Scientist: The target is propionate CoA-transferase from Desulfobotulus, possibly just one domain of it, and the binder is a nanobody.

The target sequence is: MTNPAEEKKLEKRFSYDPEKNRFYVNFENYSIDSERDIHRIEFLVAEQLSHLDKRVDAIVNYENFNIKQDLMQNYTNMVNRLMEHFYAGVTRYTTSASLREELGKSLQQQQVKPNFYSSNEDAERALQP

The starting binder is: QVQLQESGGGLVQAGGSLRLSCTTSGFTSSLFAVSWFRQAPGEEREFVGAIILSYGLTDYADSVKGRFTISRDNAKNTFYLQMNSLKTEDTAVYYCAAIRPGRGYAARSENYDYWGQGTQVTVSS

In silico complex, binder last:
Amino acid sequence: MTNPAEEKKLEKRFSYDPEKNRFYVNFENYSIDSERDIHRIEFLVAEQLSHLDKRVDAIVNYENFNIKQDLMQNYTNMVNRLMEHFYAGVTRYTTSASLREELGKSLQQQQVKPNFYSSNEDAERALQP
Amino acid sequence: QVQLQESGGGLVQAGGSLRLSCTTSGFTSSLFAVSWFRQAPGEEREFVGAIILSYGLTDYADSVKGRFTISRDNAKNTFYLQMNSLKTEDTAVYYCAAIRPGRGYAARSENYDYWGQGTQVTVSS
Repeated sequence: MTNPAEEKKLEKRFSYDPEKNRFYVNFENYSIDSERDIHRIEFLVAEQLSHLDKRVDAIVNYENFNIKQDLMQNYTNMVNRLMEHFYAGVTRYTTSASLREELGKSLQQQQVKPNFYSSNEDAERALQP
Repeated sequence: QVQLQESGGGLVQAGGSLRLSCTTSGFTSSLFAVSWFRQAPGEEREFVGAIILSYGLTDYADSVKGRFTISRDNAKNTFYLQMNSLKTEDTAVYYCAAIRPGRGYAARSENYDYWGQGTQVTVSS
């Protein structure tokens, strides 16, 4: 994430489906190593969602996701800001039980429901009315 | 309507510093971000950095990270680009620009609604 090619690849990790009102965040094989990374994620989300006159449902893929422990609170604070401004609902998935427990606990400390699942299909199903 | 005017350009030695200003008039809540771009002769405009007005969050091109800083003075409707550790490669006309929400990525110059006239920065060796 420290060179121009990696920065352009981060932009491709976000997509919005207007038919489903669904925002997809692909953090598969992604690592957050600095506050800079957190700030860039927030910037890119705001870029894609600030023109909408409504909140969106988000699904976040955390497969093989890594984040330094000392950045966890900064990250979940940023997630809380996204929940307040852009997200109506959010679900998350990874096959890693340990990540679901660790990140889930940090989210709960920020008063955010974890809504973690072990698969994409379960996370998608949980957002359907 | 939004109008932008840059100032503070000039000649500076490599390793030196320079601060550019972007004064806005007609500023409204309809803007998403204010950004700096630069253009060297024969090249396309290059993204330098941006600030999201609603959050104060900044982002920068890799070529300037750690050397350039964007800030603002809300009372004066002015945005600043502090440029430190300048290199000859930083020589360019610098533009202040503003983008409305929904136009696309802030790093893409073609998405910008409002532009200043530009100010020349020349870094000598």

Where is the site?

Colleague: Mostly on helices. Numbering each chain sequentially, without an antibody scheme, the target presents F43, A46 and E47, flanked by basic R36 and R40 and by H85 and F86. All structures and binding effects here are predictions; none are measured.

Scientist: Binder A106, in CDR3, rests against target F43, and its backbone hydrogen-bonds to target E47. What does A106→G do to the interaction?

Colleague: It loosens the predicted interaction, so the start remains our reference, the design to beat. No reliable pose emerges, but losing the methyl group probably costs packing against F43.

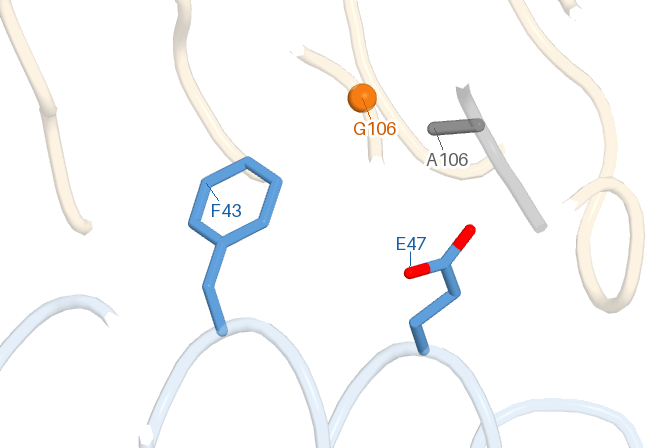
A106→G is shown by target F43 and E47, with the old side chain gray, the new one orange and target residues blue. These views use one predicted model apiece and draw its polar contacts as dashes; only those that persist from model to model count as bonds in the text.

Scientist: Binder D59, in CDR2, forms a salt bridge with target R36 and touches F43. Is binding gained or reduced with D59→A?

Colleague: Reduced, by prediction. The binder's placement is uncertain, but alanine cannot form that salt bridge, which likely explains the loss.

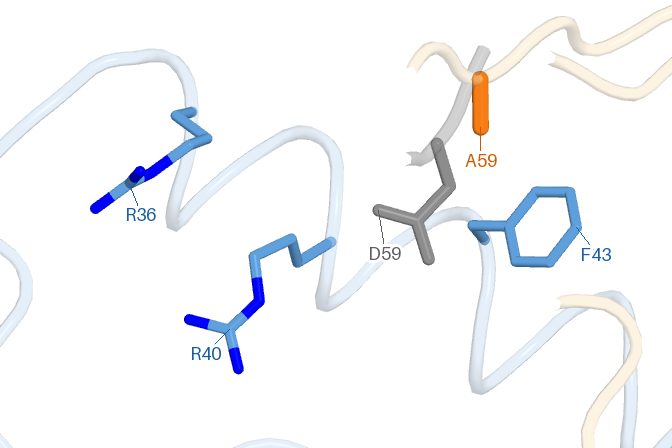
D59→A is shown with target R36, R40 and F43.

Scientist: Does D59→K, replacing that same partner of R36, leave the target bound more firmly than the reference does?

Colleague: No, far less firmly in the prediction. There is no dependable structure, though a positive charge near the target's arginines plausibly turns attraction into repulsion.

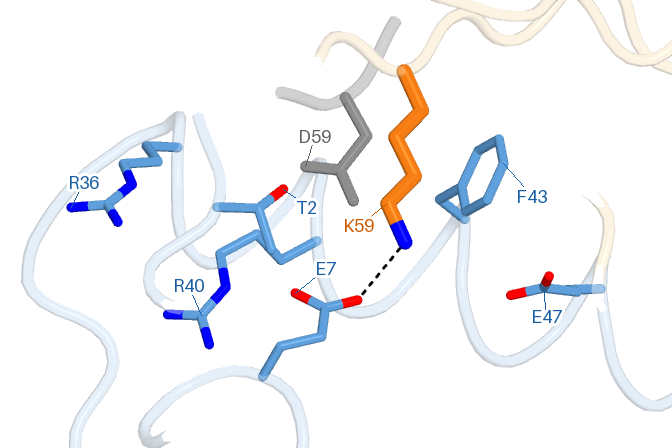
D59→K is shown with target residues including R36, R40 and F43.

Scientist: Back at binder A106, beside target F43 and E47, say what A106→N does.

Colleague: It loosens the modelled interaction. The contacts are unresolved; a larger, polar side chain may fit poorly against the aromatic ring.

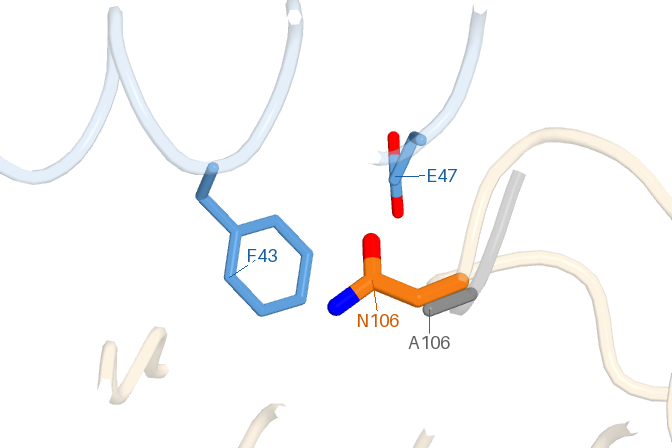
A106→N is overlaid on the earlier pose, by target F43 and E47.

Scientist: Binder G102, in CDR3, makes no consistent target contact. Is binding gained or reduced with G102→E?

Colleague: Gained, as computed, and this design becomes the reference. The glutamate finds no lasting partner either. Binder F47 now meets target M1, but the contacts don't clearly explain the gain.

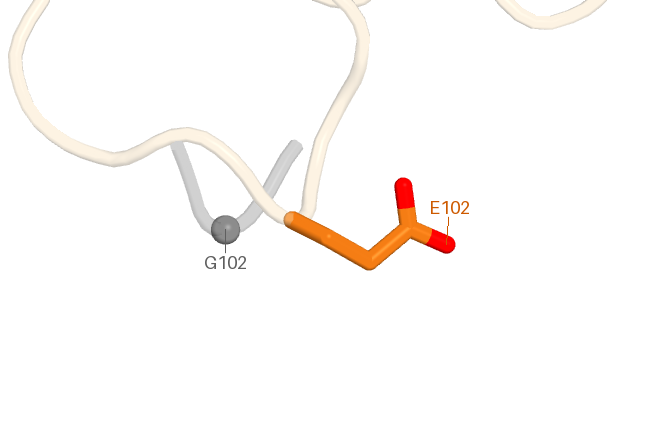
G102→E is shown with the old binder laid onto the new pose and no target residue close enough to draw.

Scientist: With E102 in place, binder A106 still contacts target F43 and E47. Does A106→G hold the target more firmly here?

Colleague: No, far less firmly, the prediction says. No trustworthy pose results; again I suspect the missing methyl, perhaps with a floppier loop.

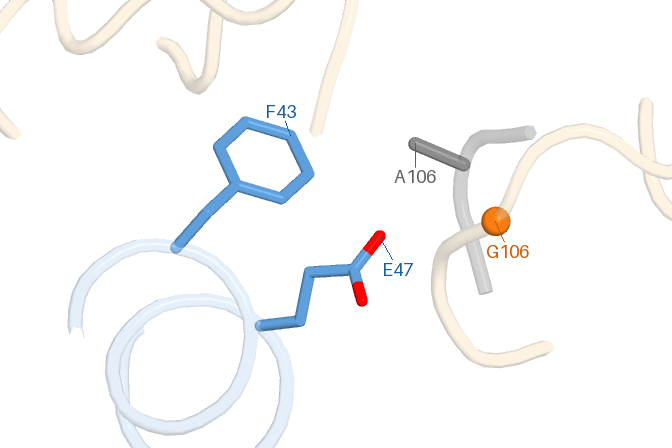
A106→G is overlaid on the earlier pose, near target F43 and E47.

Scientist: Binder Y105, in CDR3, lies against target E11, L44 and E47 and hydrogen-bonds to Q48. What does Y105→F do?

Colleague: It loosens the predicted interaction. Phenylalanine touches the same residues but loses the bond to Q48, suggesting that the hydroxyl matters.

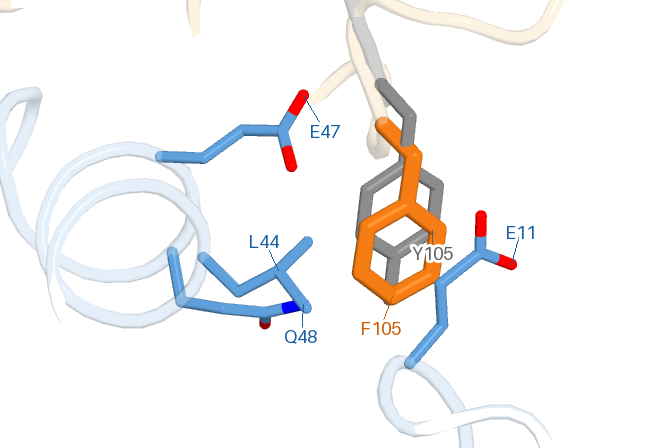
Y105→F is shown with target E11, L44, E47 and Q48.

Scientist: Binder S54, in CDR2, grazes target S50 and H85. Is binding gained or reduced with S54→N?

Colleague: Neither; predicted binding is about unchanged, so serine stays. Asparagine hydrogen-bonds to the backbone of target S50, and binder E102 meets target H51. The new bond may only repay the cost of displacing water.

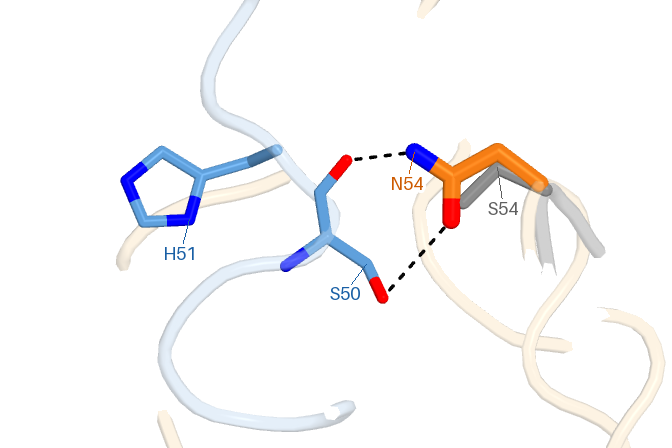
S54→N is shown with target S50 and H51.

Scientist: Neither binder A33, in CDR1, nor E102 has a steady target partner. Does A33→I + E102→G leave the target bound more firmly?

Colleague: Yes, more firmly by prediction, making this the reference. I33 brushes target E47, and binder F32 gains contact with target H51. With glycine restored, only I33 differs from the start, so it accounts for the gain over that design, perhaps by filling space at the interface.

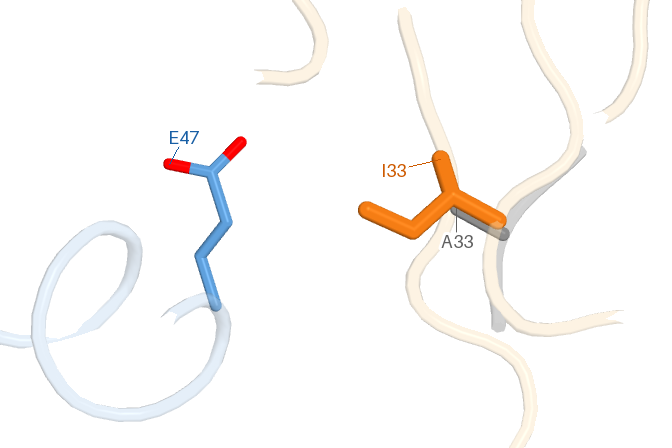
A33→I is shown with target E47.

Scientist: Binder L57, in CDR2, sits against target H39, E42 and F43, while A106 contacts F43 and E47. Say what L57→H + A106→R does.

Colleague: It greatly loosens the computed interaction, leaving no credible pose. Both mutations put polar groups where nonpolar ones covered F43, and arginine adds considerable bulk, but their effects can't be separated.

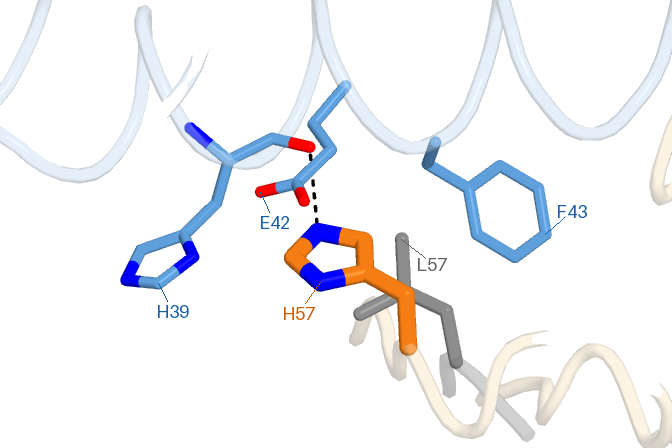
L57→H is shown with target H39, E42 and F43.

Scientist: In the I33 reference, binder A106 has those same partners. Is binding gained or reduced with A106→G?

Colleague: Reduced, as modelled. Glycine keeps the backbone bond to target E47 but loses F43, while binder I33 settles against E47. That supports the idea that alanine's methyl supplies useful packing.

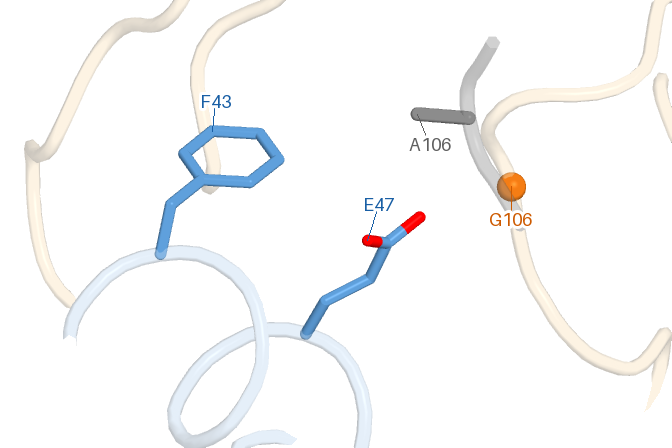
A106→G is shown with target F43 and E47.

Scientist: Binder F32, in CDR1, touches target E47, S50 and H51. Binder Y55, in CDR2, hydrogen-bonds to target E42 and lies against it, A46, H85 and F86. Does F32→L + Y55→E give a firmer hold?

Colleague: No, the expected hold is weaker. L32 only skims the old partners. E55 hydrogen-bonds to H85 and touches F86 but gives up E42 and A46, and binder A106 loses target F43. Removing either ring could be responsible, as could placing an acid near E42.

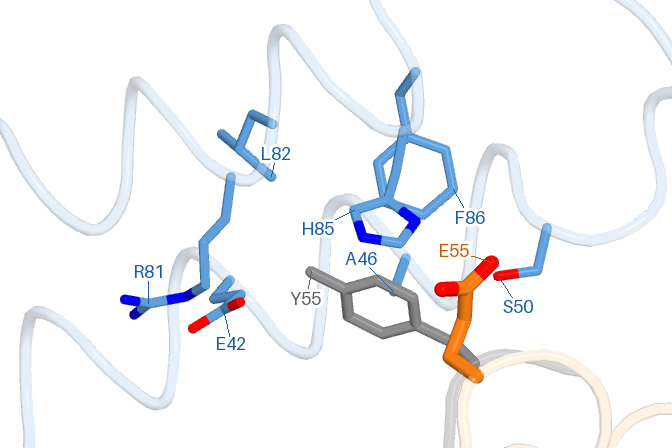
Y55→E is shown with target residues including E42, A46, H85 and F86.

Scientist: Binder A107, in CDR3, has no regular target contact. What does A107→P do?

Colleague: Nothing notable; the predicted interaction holds, and alanine stays. Proline just reaches target E47, and the loop seems to tolerate its rigidity here.

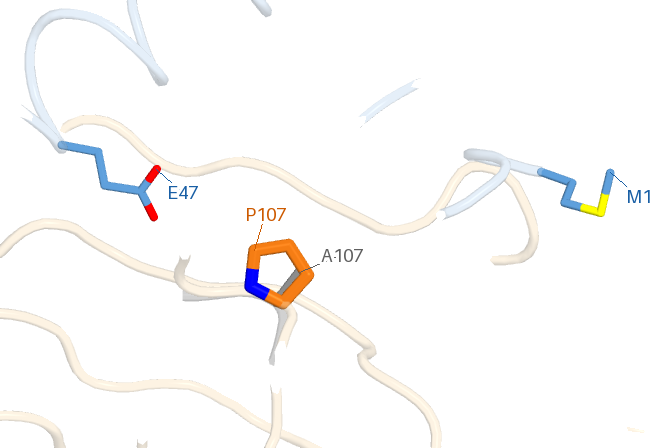
A107→P is shown with target M1 and E47.

Scientist: Binder Y55 bonds to target E42 and nestles against A46, H85 and F86. Is binding gained or reduced with Y55→W?

Colleague: Reduced, according to the prediction. Tryptophan preserves the packing but loses the hydrogen bond, so a bigger ring apparently cannot replace tyrosine's hydroxyl.

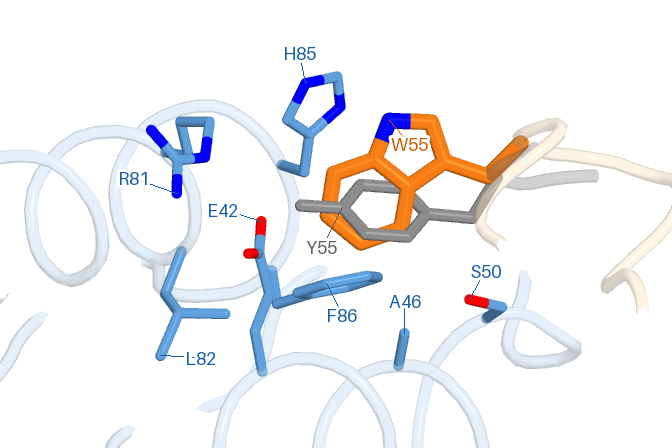
Y55→W is shown with target residues including E42, A46, H85 and F86.

Scientist: Binder S29, in CDR1, lacks a stable target contact. I'm curious whether S29→F leaves the target bound more firmly.

Colleague: Yes, more firmly as computed, and it becomes the reference. F29 has no steady contact either, but binder I33 presses on target E47, binder P101 meets target S50, and binder G102 forms a backbone-to-backbone hydrogen bond with E47. Meanwhile, binder F32 lets go of E47, S50 and H51. The effect looks indirect, possibly through rearranged loops.

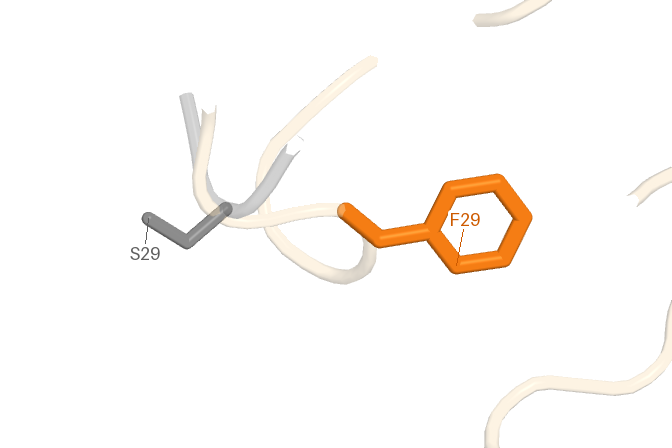
S29→F is shown with no target residue near enough to draw.

Scientist: Binder A107 now lightly contacts target R40 and E47. Say what A107→P does here.

Colleague: It loosens the modelled interaction. Proline grazes only E47, and binder Y105 loses both its packing on E47 and its hydrogen bond to the backbone of target E11. This loop arrangement may be less able to accommodate proline than the earlier one.

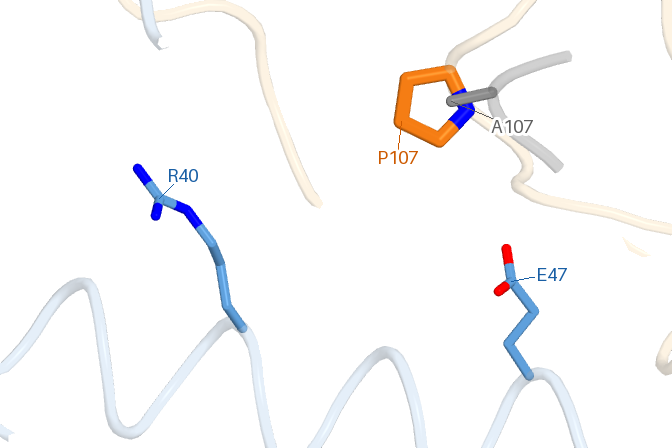
A107→P is shown with target R40 and E47.

Scientist: Binder I33 touches target E47, and binder I52, in CDR2, covers target F43, A46 and E47. Is binding gained or reduced with I33→K + I52→K?

Colleague: Greatly reduced in the prediction, with no reliable placement. Although E47 is acidic, burying lysines probably costs more than a salt bridge could return. Neither mutation can be blamed alone.

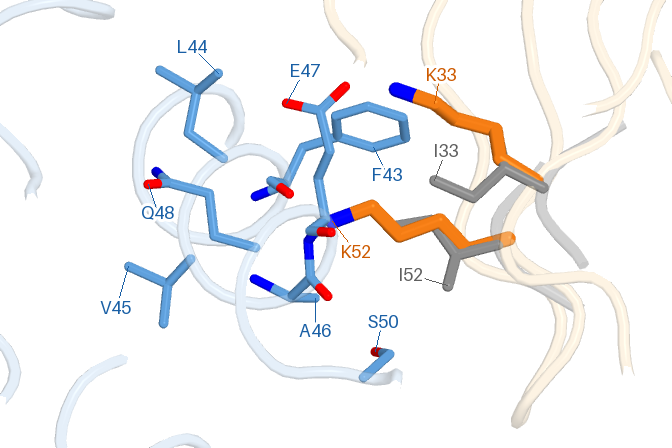
I33→K + I52→K is overlaid on the earlier pose, by target residues including F43, A46 and E47.

Scientist: Which design comes out best?

Colleague: The one carrying S29→F + A33→I. It is predicted to bind far better than the start, with a confidently modelled interface.

Its sequence is: QVQLQESGGGLVQAGGSLRLSCTTSGFTFSLFIVSWFRQAPGEEREFVGAIILSYGLTDYADSVKGRFTISRDNAKNTFYLQMNSLKTEDTAVYYCAAIRPGRGYAARSENYDYWGQGTQVTVSS

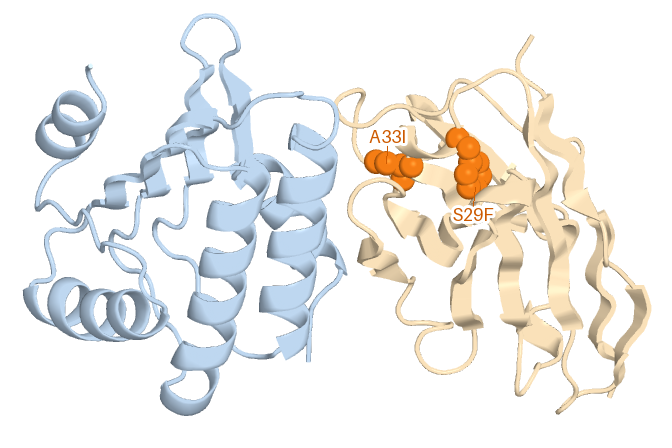
The whole final complex shows the target in pale blue and the binder in pale orange, with the side chains from S29→F + A33→I as orange spheres.

Scientist: So what does this target want from a binder?

Colleague: The predictions favor nonpolar cover around target F43, from binder I52, L57 and a small A106. They favor acids facing the target's arginines: binder D59 pairs with R36 and R40, and D62 with R36. Tyrosine suits binder positions 55 and 105, offering both a ring and a hydrogen bond. Target E47 takes packing from binder I33 and backbone bonds from G102 and A106, while binder F29 seems to help indirectly.

They disfavor removing or reversing the charge at binder 59, glycine or asparagine at 106, and replacing either tyrosine. Charged side chains in the nonpolar patch look costly, though that evidence comes from paired mutations, and proline at 107 is neutral at best.